# Side-chain swaps in a nanobody against an IclR family regulator

The target is an IclR family transcriptional regulator from Pseudomonadota.

Target sequence: MATTVPAAARALAVFEVFAREKRELLKSELARLLDLPESSCSDLLSTLHEIGYVARTAGTKRYYPTSRLTNVAAEIAKHDELYAIGKEAAALLSEKTMESCYFGEIDDYEVRLVAAQEGSHRLRYVALEGDHVAIHATSIGKAILAEMDPQTRYRLLRLKPLRALTSNTIVNPEQLEAEIAKQRETGIFSAVDEGREGLSSFAISGRVGDRLVGLSLTGPSDRLKSHEKEYKEALLEVKEAAFGMDNAPKSKGRPRSPARGPRKNASSHS

Starting nanobody, numbered sequentially along the chain: DVQLVESGGGLVQPGGSLRLSCAASESISRLDRMAWYRQGPGEQRELVAVILGQILRNYADSVKGRFTISRDNAKNMVYLLMSNLRPEDTAVYYCNRYNGGPWGQGTQVTVSS

All structures and binding effects here are computed predictions; none has been measured.

## 1. Arg33→His

This CDR1 swap is predicted to be harmful. The binder's Arg33 lies against target Glu237 and forms a salt bridge with Glu240. With the shorter, mostly neutral histidine, the model finds no reliable pose, suggesting that this design depends on arginine's reach or charge.

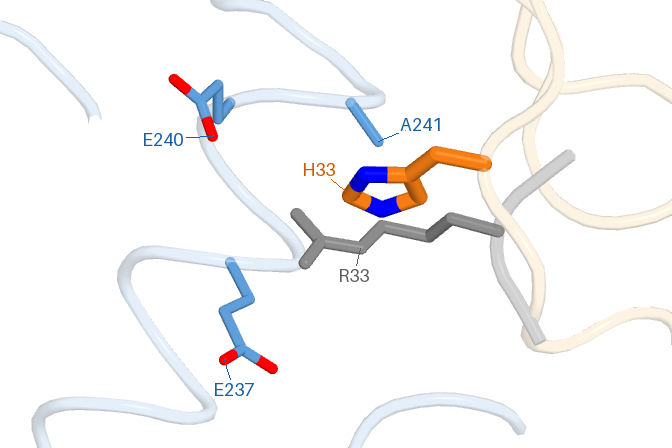
Arg33→His near target Glu237, Glu240 and Ala241, with the old side chain gray, the new one orange and target residues blue. Dashes in these pictures mark polar contacts in a single prediction; some don't hold up in repeat predictions, and the text doesn't count them.

## 2. Arg33→Asn/Asn58→Pro

The calculation strongly disfavors this variant, and its placement is uncertain. Besides removing Arg33's charge, it replaces CDR2's Asn58, which hydrogen-bonds to target Asn247 and the backbones of Glu240 and Ala241. Proline has neither a side-chain amide nor a backbone NH to offer, though either swap could be responsible.

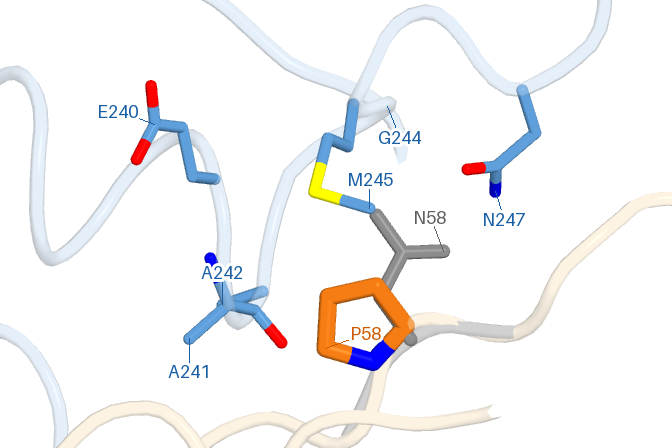
Asn58→Pro, laid onto the parent's pose, near target Glu240, Ala241, Ala242, Gly244, Met245 and Asn247.

## 3. Tyr98→Gly

By the model, this CDR3 variant is much more likely to bind, and it becomes the parent. Tyr98 only grazes target Glu240, and glycine makes no lasting contact. However, the binder resettles: framework Leu47 meets target Met245, Val50 meets Glu240, and Leu52 meets Lys96. Removing the bulky ring may allow a closer fit elsewhere.

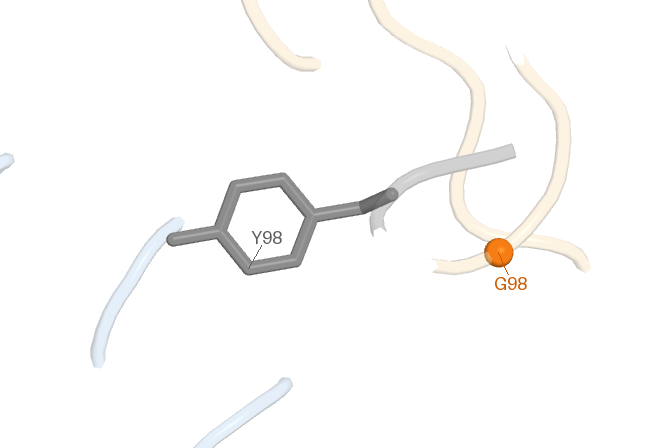
Tyr98→Gly, with the old binder laid onto the new pose and no target residue close enough to draw.

## 4. Arg33→His

On the Gly98 parent, this swap is again disfavored by the calculation. Histidine stays against target Glu237, but a hydrogen bond to Glu240 replaces the salt bridge. The pose moves, and the binder's Leu52 loses touch with target Lys96 and Glu237. Either change could explain the cost, and Arg33 stays.

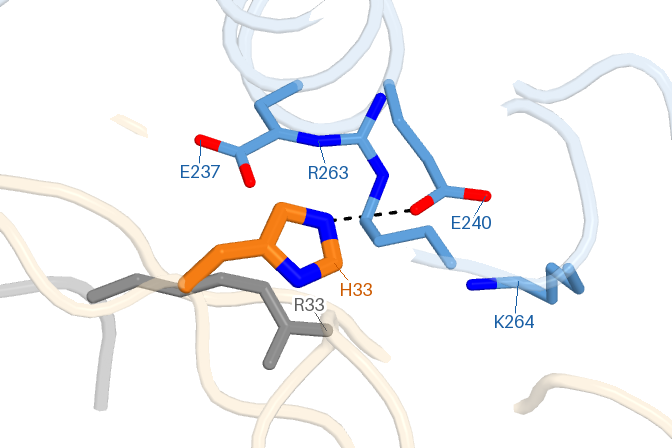
Arg33→His near target Glu237, Glu240, Arg263 and Lys264.

## 5. Gln54→Glu/Asn99→Arg

This pair is predicted to be helpful, and both swaps enter the parent. In CDR2, Glu54 keeps glutamine's backbone hydrogen bond to target Glu88. In CDR3, Asn99 merely brushes target Ala266, whereas Arg99 forms salt bridges with Glu233 and Glu240 and lies along Leu236, Glu237 and Glu240. The binder's Leu52 leaves Glu237 as the pose adjusts.

A long, positive side chain suits this acidic helix, making Arg99 the likelier contributor, although neither swap is tested alone.

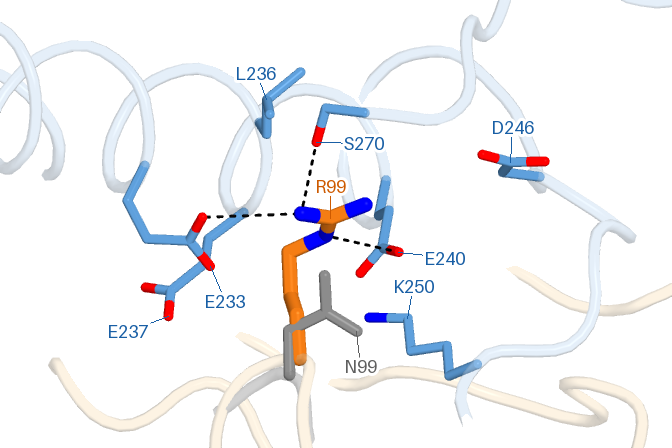
Asn99→Arg, with the old binder laid onto the new pose, near target Glu233, Leu236, Glu237, Glu240, Asp246, Lys250 and Ser270.

## 6. Leu31→Phe/Leu52→Tyr

The variant is much less likely to bind, by the model. Phe31 in CDR1 adds contact with target Leu92 but loses leucine's backbone hydrogen bond to Lys96. Tyr52 in CDR2 gains a hydrogen bond to target Glu237 but gives up Val238.

The rings may be too bulky, since the binder shifts: its Arg30 trades Glu95 for Glu88, Arg33 leaves Glu237, and Arg99 loses the Glu233 salt bridge.

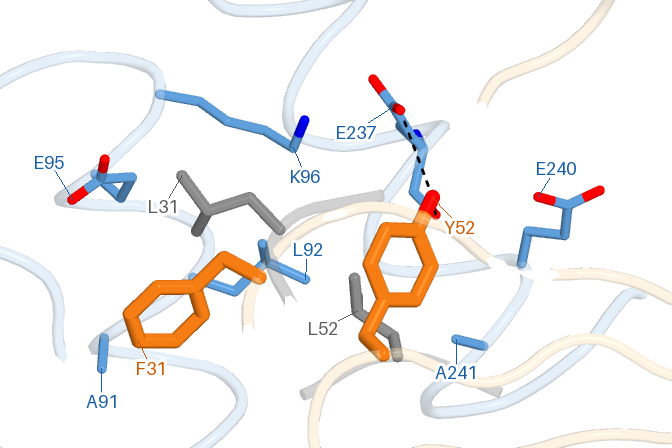
Leu52→Tyr and Leu31→Phe near target Ala91, Leu92, Glu95, Lys96, Glu237, Glu240 and Ala241.

## 7. Tyr59→Ile/Gly98→Glu

These swaps are predicted to be very harmful, and no dependable pose emerges. In the parent, CDR2's Tyr59 only skims target Met245, and Gly98 skims Glu237. Glutamate at 98 would bring bulk and negative charge beside the acidic helix, a plausible cause that cannot be separated from the effect of Ile59.

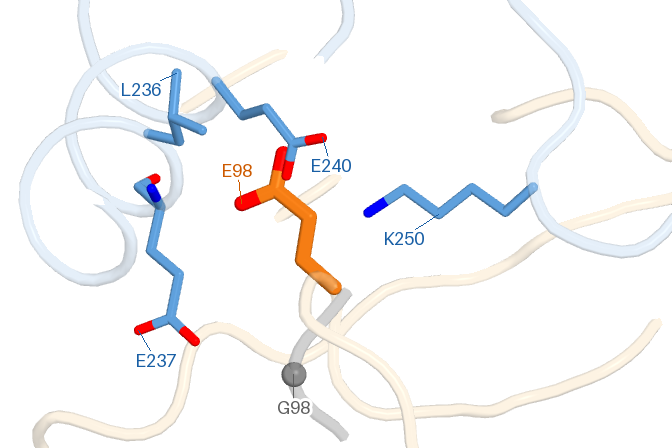
Gly98→Glu, laid onto the parent's pose, near target Leu236, Glu237, Glu240 and Lys250.

## 8. Ser29→Thr

This CDR1 swap is predicted to be harmless, though it offers no clear gain. The pose moves, but neither residue holds a contact with the target, so the extra methyl group probably matters little. The parent keeps Ser29.

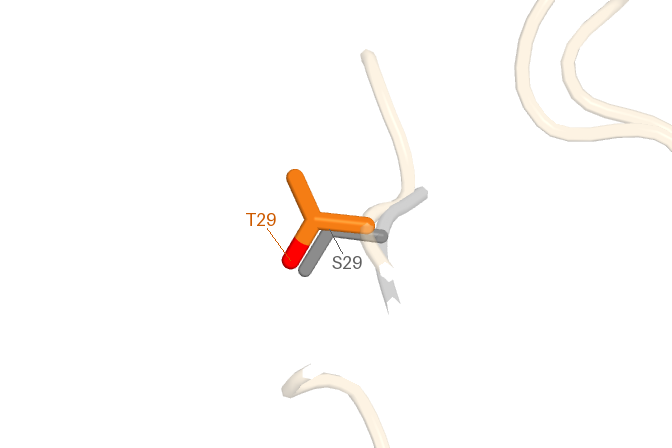
Ser29→Thr, with no target residue close enough to draw.

## 9. Gly53→Tyr/Tyr59→His

The calculation strongly disfavors this CDR2 pair and cannot place the binder with confidence. Gly53 sits just within reach of target Glu88 and Leu92, where a tyrosine ring may not fit. Histidine also replaces the ring that skims target Met245, so the cause remains open.

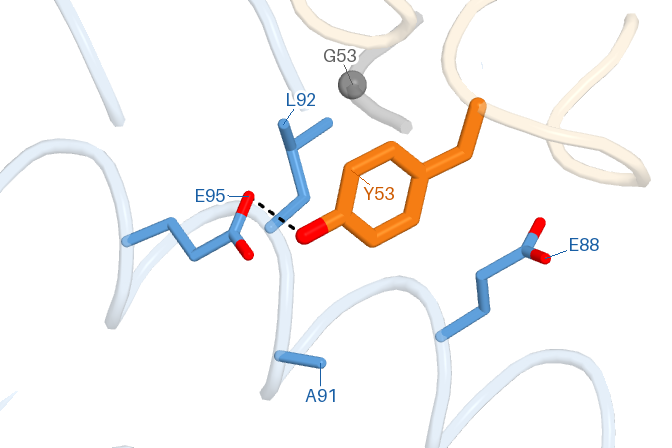
Gly53→Tyr near target Glu88, Ala91, Leu92 and Glu95.

## 10. Arg57→Tyr/Tyr59→Ile

By the model, this CDR2 variant is less likely to bind. Arg57 has little contact with target Ala241 in the parent, while Tyr57 makes a backbone-to-backbone hydrogen bond with it. Ile59, like tyrosine, only grazes Met245. The shifted pose costs the binder's Leu56 its backbone hydrogen bond to target Glu88, which may offset the new bond.

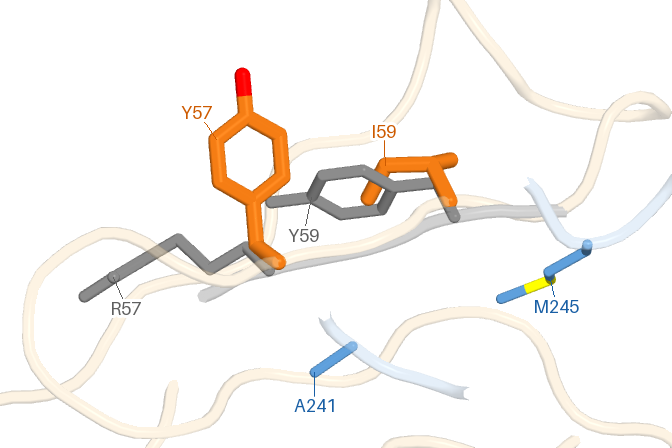
Arg57→Tyr and Tyr59→Ile near target Ala241 and Met245.

## 11. Arg33→Pro

Proline here is predicted to be harmful. It still touches target Glu237 but cannot form a salt bridge with Glu240. As the pose changes, the binder's Leu47 gains packing against Glu240 and Arg99 loses it. Nonpolar contact seems a poor replacement for a polar partner to this glutamate.

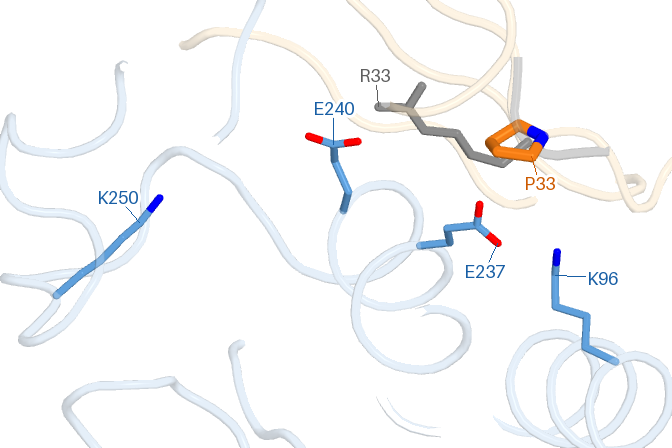
Arg33→Pro near target Lys96, Glu237, Glu240 and Lys250.

## 12. Arg30→Ser/Arg33→Ala

This CDR1 pair is heavily disfavored by the calculation. Ser30 gives up arginine's salt bridge with target Glu95 and only brushes Leu92. Ala33 touches Glu237 and bonds to it through the backbone, but the Glu240 salt bridge is gone. The binder's Arg99 also slips away from Glu233 and Glu237. Removing positive charge opposite both acidic patches probably underlies the loss.

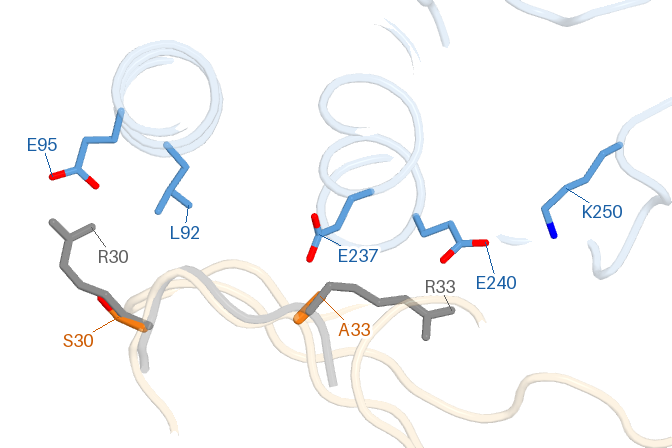
Arg33→Ala and Arg30→Ser near target Leu92, Glu95, Glu237, Glu240 and Lys250.

## 13. Arg33→Ile/Arg57→Thr

The model makes this variant much less likely to bind. Ile33 rests against target Glu240 without pairing with its charge, and it leaves Glu237. Thr57 gains a backbone bond with Ala241. Meanwhile, the binder's Leu56 loses its bond to Glu88, and Arg99 loses Glu233 and Leu236. The disturbance spans much of the interface and cannot be assigned to one swap.

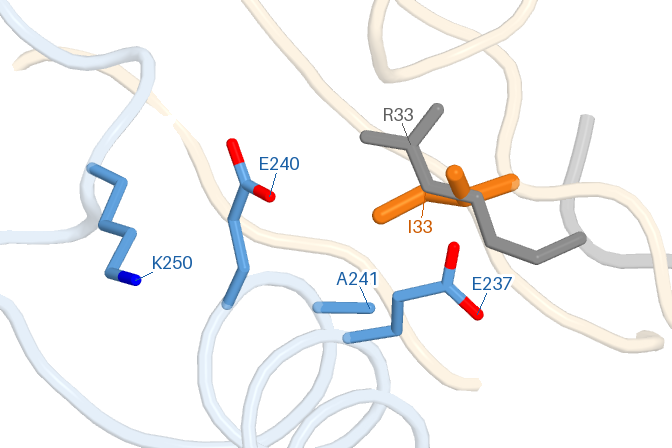
Arg33→Ile near target Glu237, Glu240, Ala241 and Lys250.

## 14. Arg30→Tyr/Leu52→Val

Together, these swaps are predicted to be very harmful. Tyr30 lies against target Leu92 and hydrogen-bonds to Glu95 in place of the salt bridge. The shorter Val52 keeps Leu92 and Ala241 but no longer reaches Val238. Packing against Glu240 passes from the binder's Arg99 to Leu47. Lost charge pairing and a less filled hydrophobic patch may both contribute.

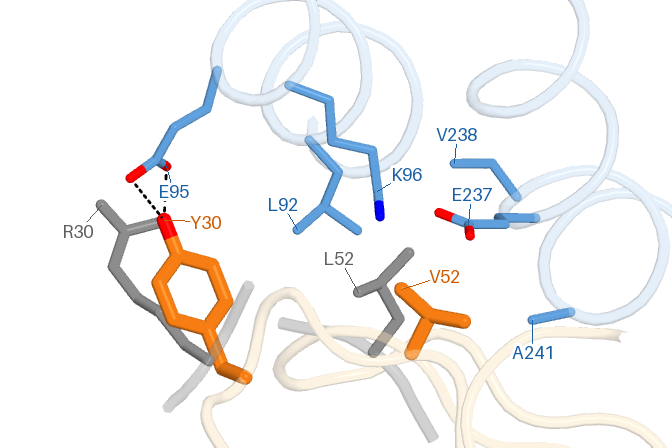
Leu52→Val and Arg30→Tyr near target Leu92, Glu95, Lys96, Glu237, Val238 and Ala241.

## 15. Arg33→His/Gly100→Lys

The calculation favors this variant, which becomes the parent. His33 keeps contact with target Glu237 and replaces the Glu240 salt bridge with a hydrogen bond, while the binder's Leu47 gains packing against Glu240. Position 100 in CDR3 makes no stable contact as either glycine or lysine.

The contacts do not fully explain why histidine fares differently than in variants 1 and 4. Arg99 now pairs with Glu240, perhaps making Arg33 dispensable, and Lys100 may restore overall charge or alter the loop. Neither idea is tested separately.

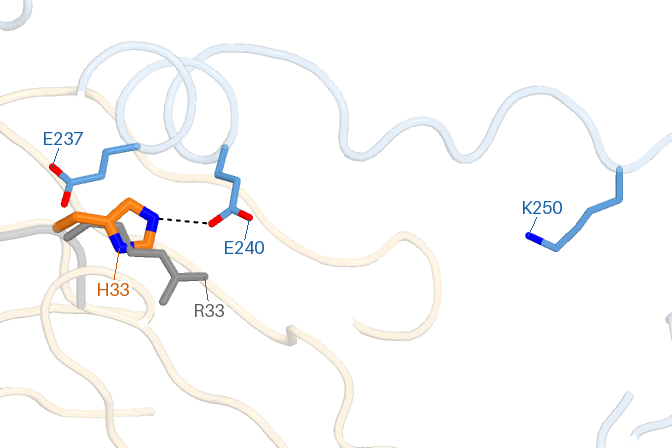
Arg33→His near target Glu237, Glu240 and Lys250.

## 16. Asn58→Asp

With this swap, the binder is far less likely to bind, by the model, and has no trustworthy pose. The parent's Asn58 hydrogen-bonds to the backbones of target Glu240 and Phe243 and nestles against Ala241 and Met245. Aspartate has a similar shape, but its charged side chain cannot donate hydrogen bonds. The site probably needs a donor, which proline also lacks in variant 2.

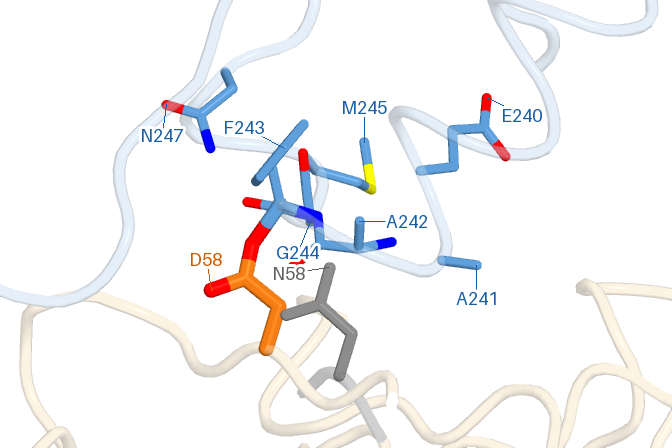
Asn58→Asp near target Glu240, Ala241, Ala242, Phe243, Gly244, Met245 and Asn247.

## 17. Arg30→Asn/Arg99→Lys

This pair is disfavored by the calculation, so the parent stands. Asn30 loses the salt bridge to target Glu95 and only grazes Leu92. Lys99 keeps the Glu240 salt bridge but loses Glu233 and arginine's packing along the helix. Arginine's broad guanidinium group may span these glutamates better, although the swap at 30 could also account for the decline.

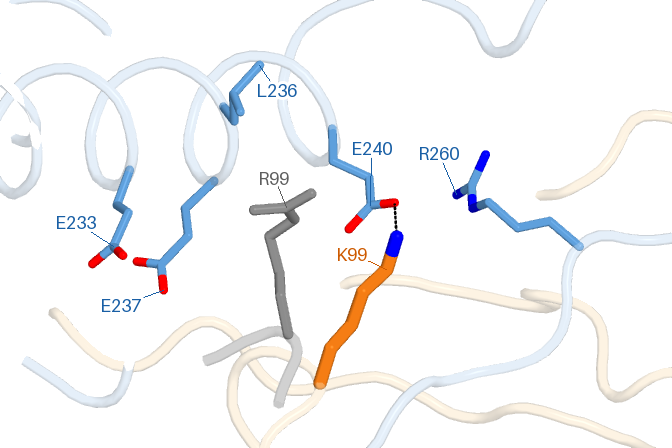
Arg99→Lys near target Glu233, Leu236, Glu237, Glu240 and Arg260.

## What the target wants from a binder

The best design is variant 15, carrying Arg33→His/Gln54→Glu/Tyr98→Gly/Asn99→Arg/Gly100→Lys. The calculation strongly favors it over the starting nanobody and models its interface with confidence.

Final sequence: DVQLVESGGGLVQPGGSLRLSCAASESISRLDHMAWYRQGPGEQRELVAVILGEILRNYADSVKGRFTISRDNAKNMVYLLMSNLRPEDTAVYYCNRGRKGPWGQGTQVTVSS

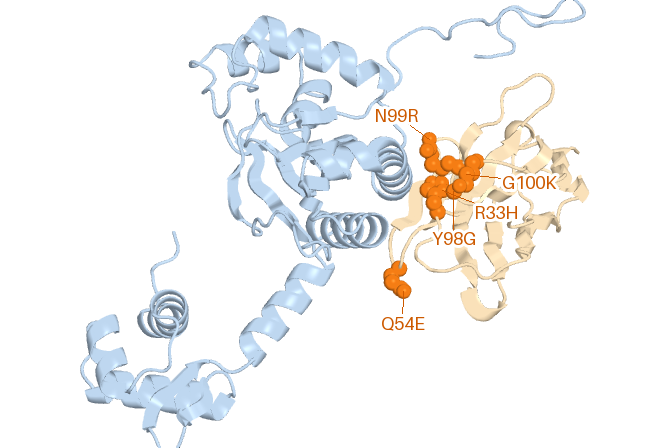
The final complex, with the target pale blue, the binder pale orange and the side chains that differ from the start as orange spheres.

The predictions favor long, positive side chains opposite the target's glutamates: binder Arg30 at Glu95, and Arg99 at Glu233 and Glu240. Position 33 does best with a polar partner for Glu240, either arginine or, alongside Arg99 and Lys100, histidine.

Between these charged sites, the favored designs use aliphatic side chains. Binder Leu52, Ile55 and Leu56 cover the patch formed by target Ile85, Ala89, Leu92, Val238 and Ala241, while Leu47 and Val50 extend the contact to Glu240 and Met245. Backbone hydrogen bonds link binder Leu31 to Lys96, and residues 54 to 56 to Glu88. Position 58 prefers asparagine's neutral amide, and position 98 does best as glycine.

The predictions argue against aspartate or proline at 58 and nonpolar residues at 33. On the weaker evidence of paired swaps, they also discourage removing the charge at 30, shortening Leu52, placing an acid at 98, or adding aromatic bulk at 31, 52 or 53.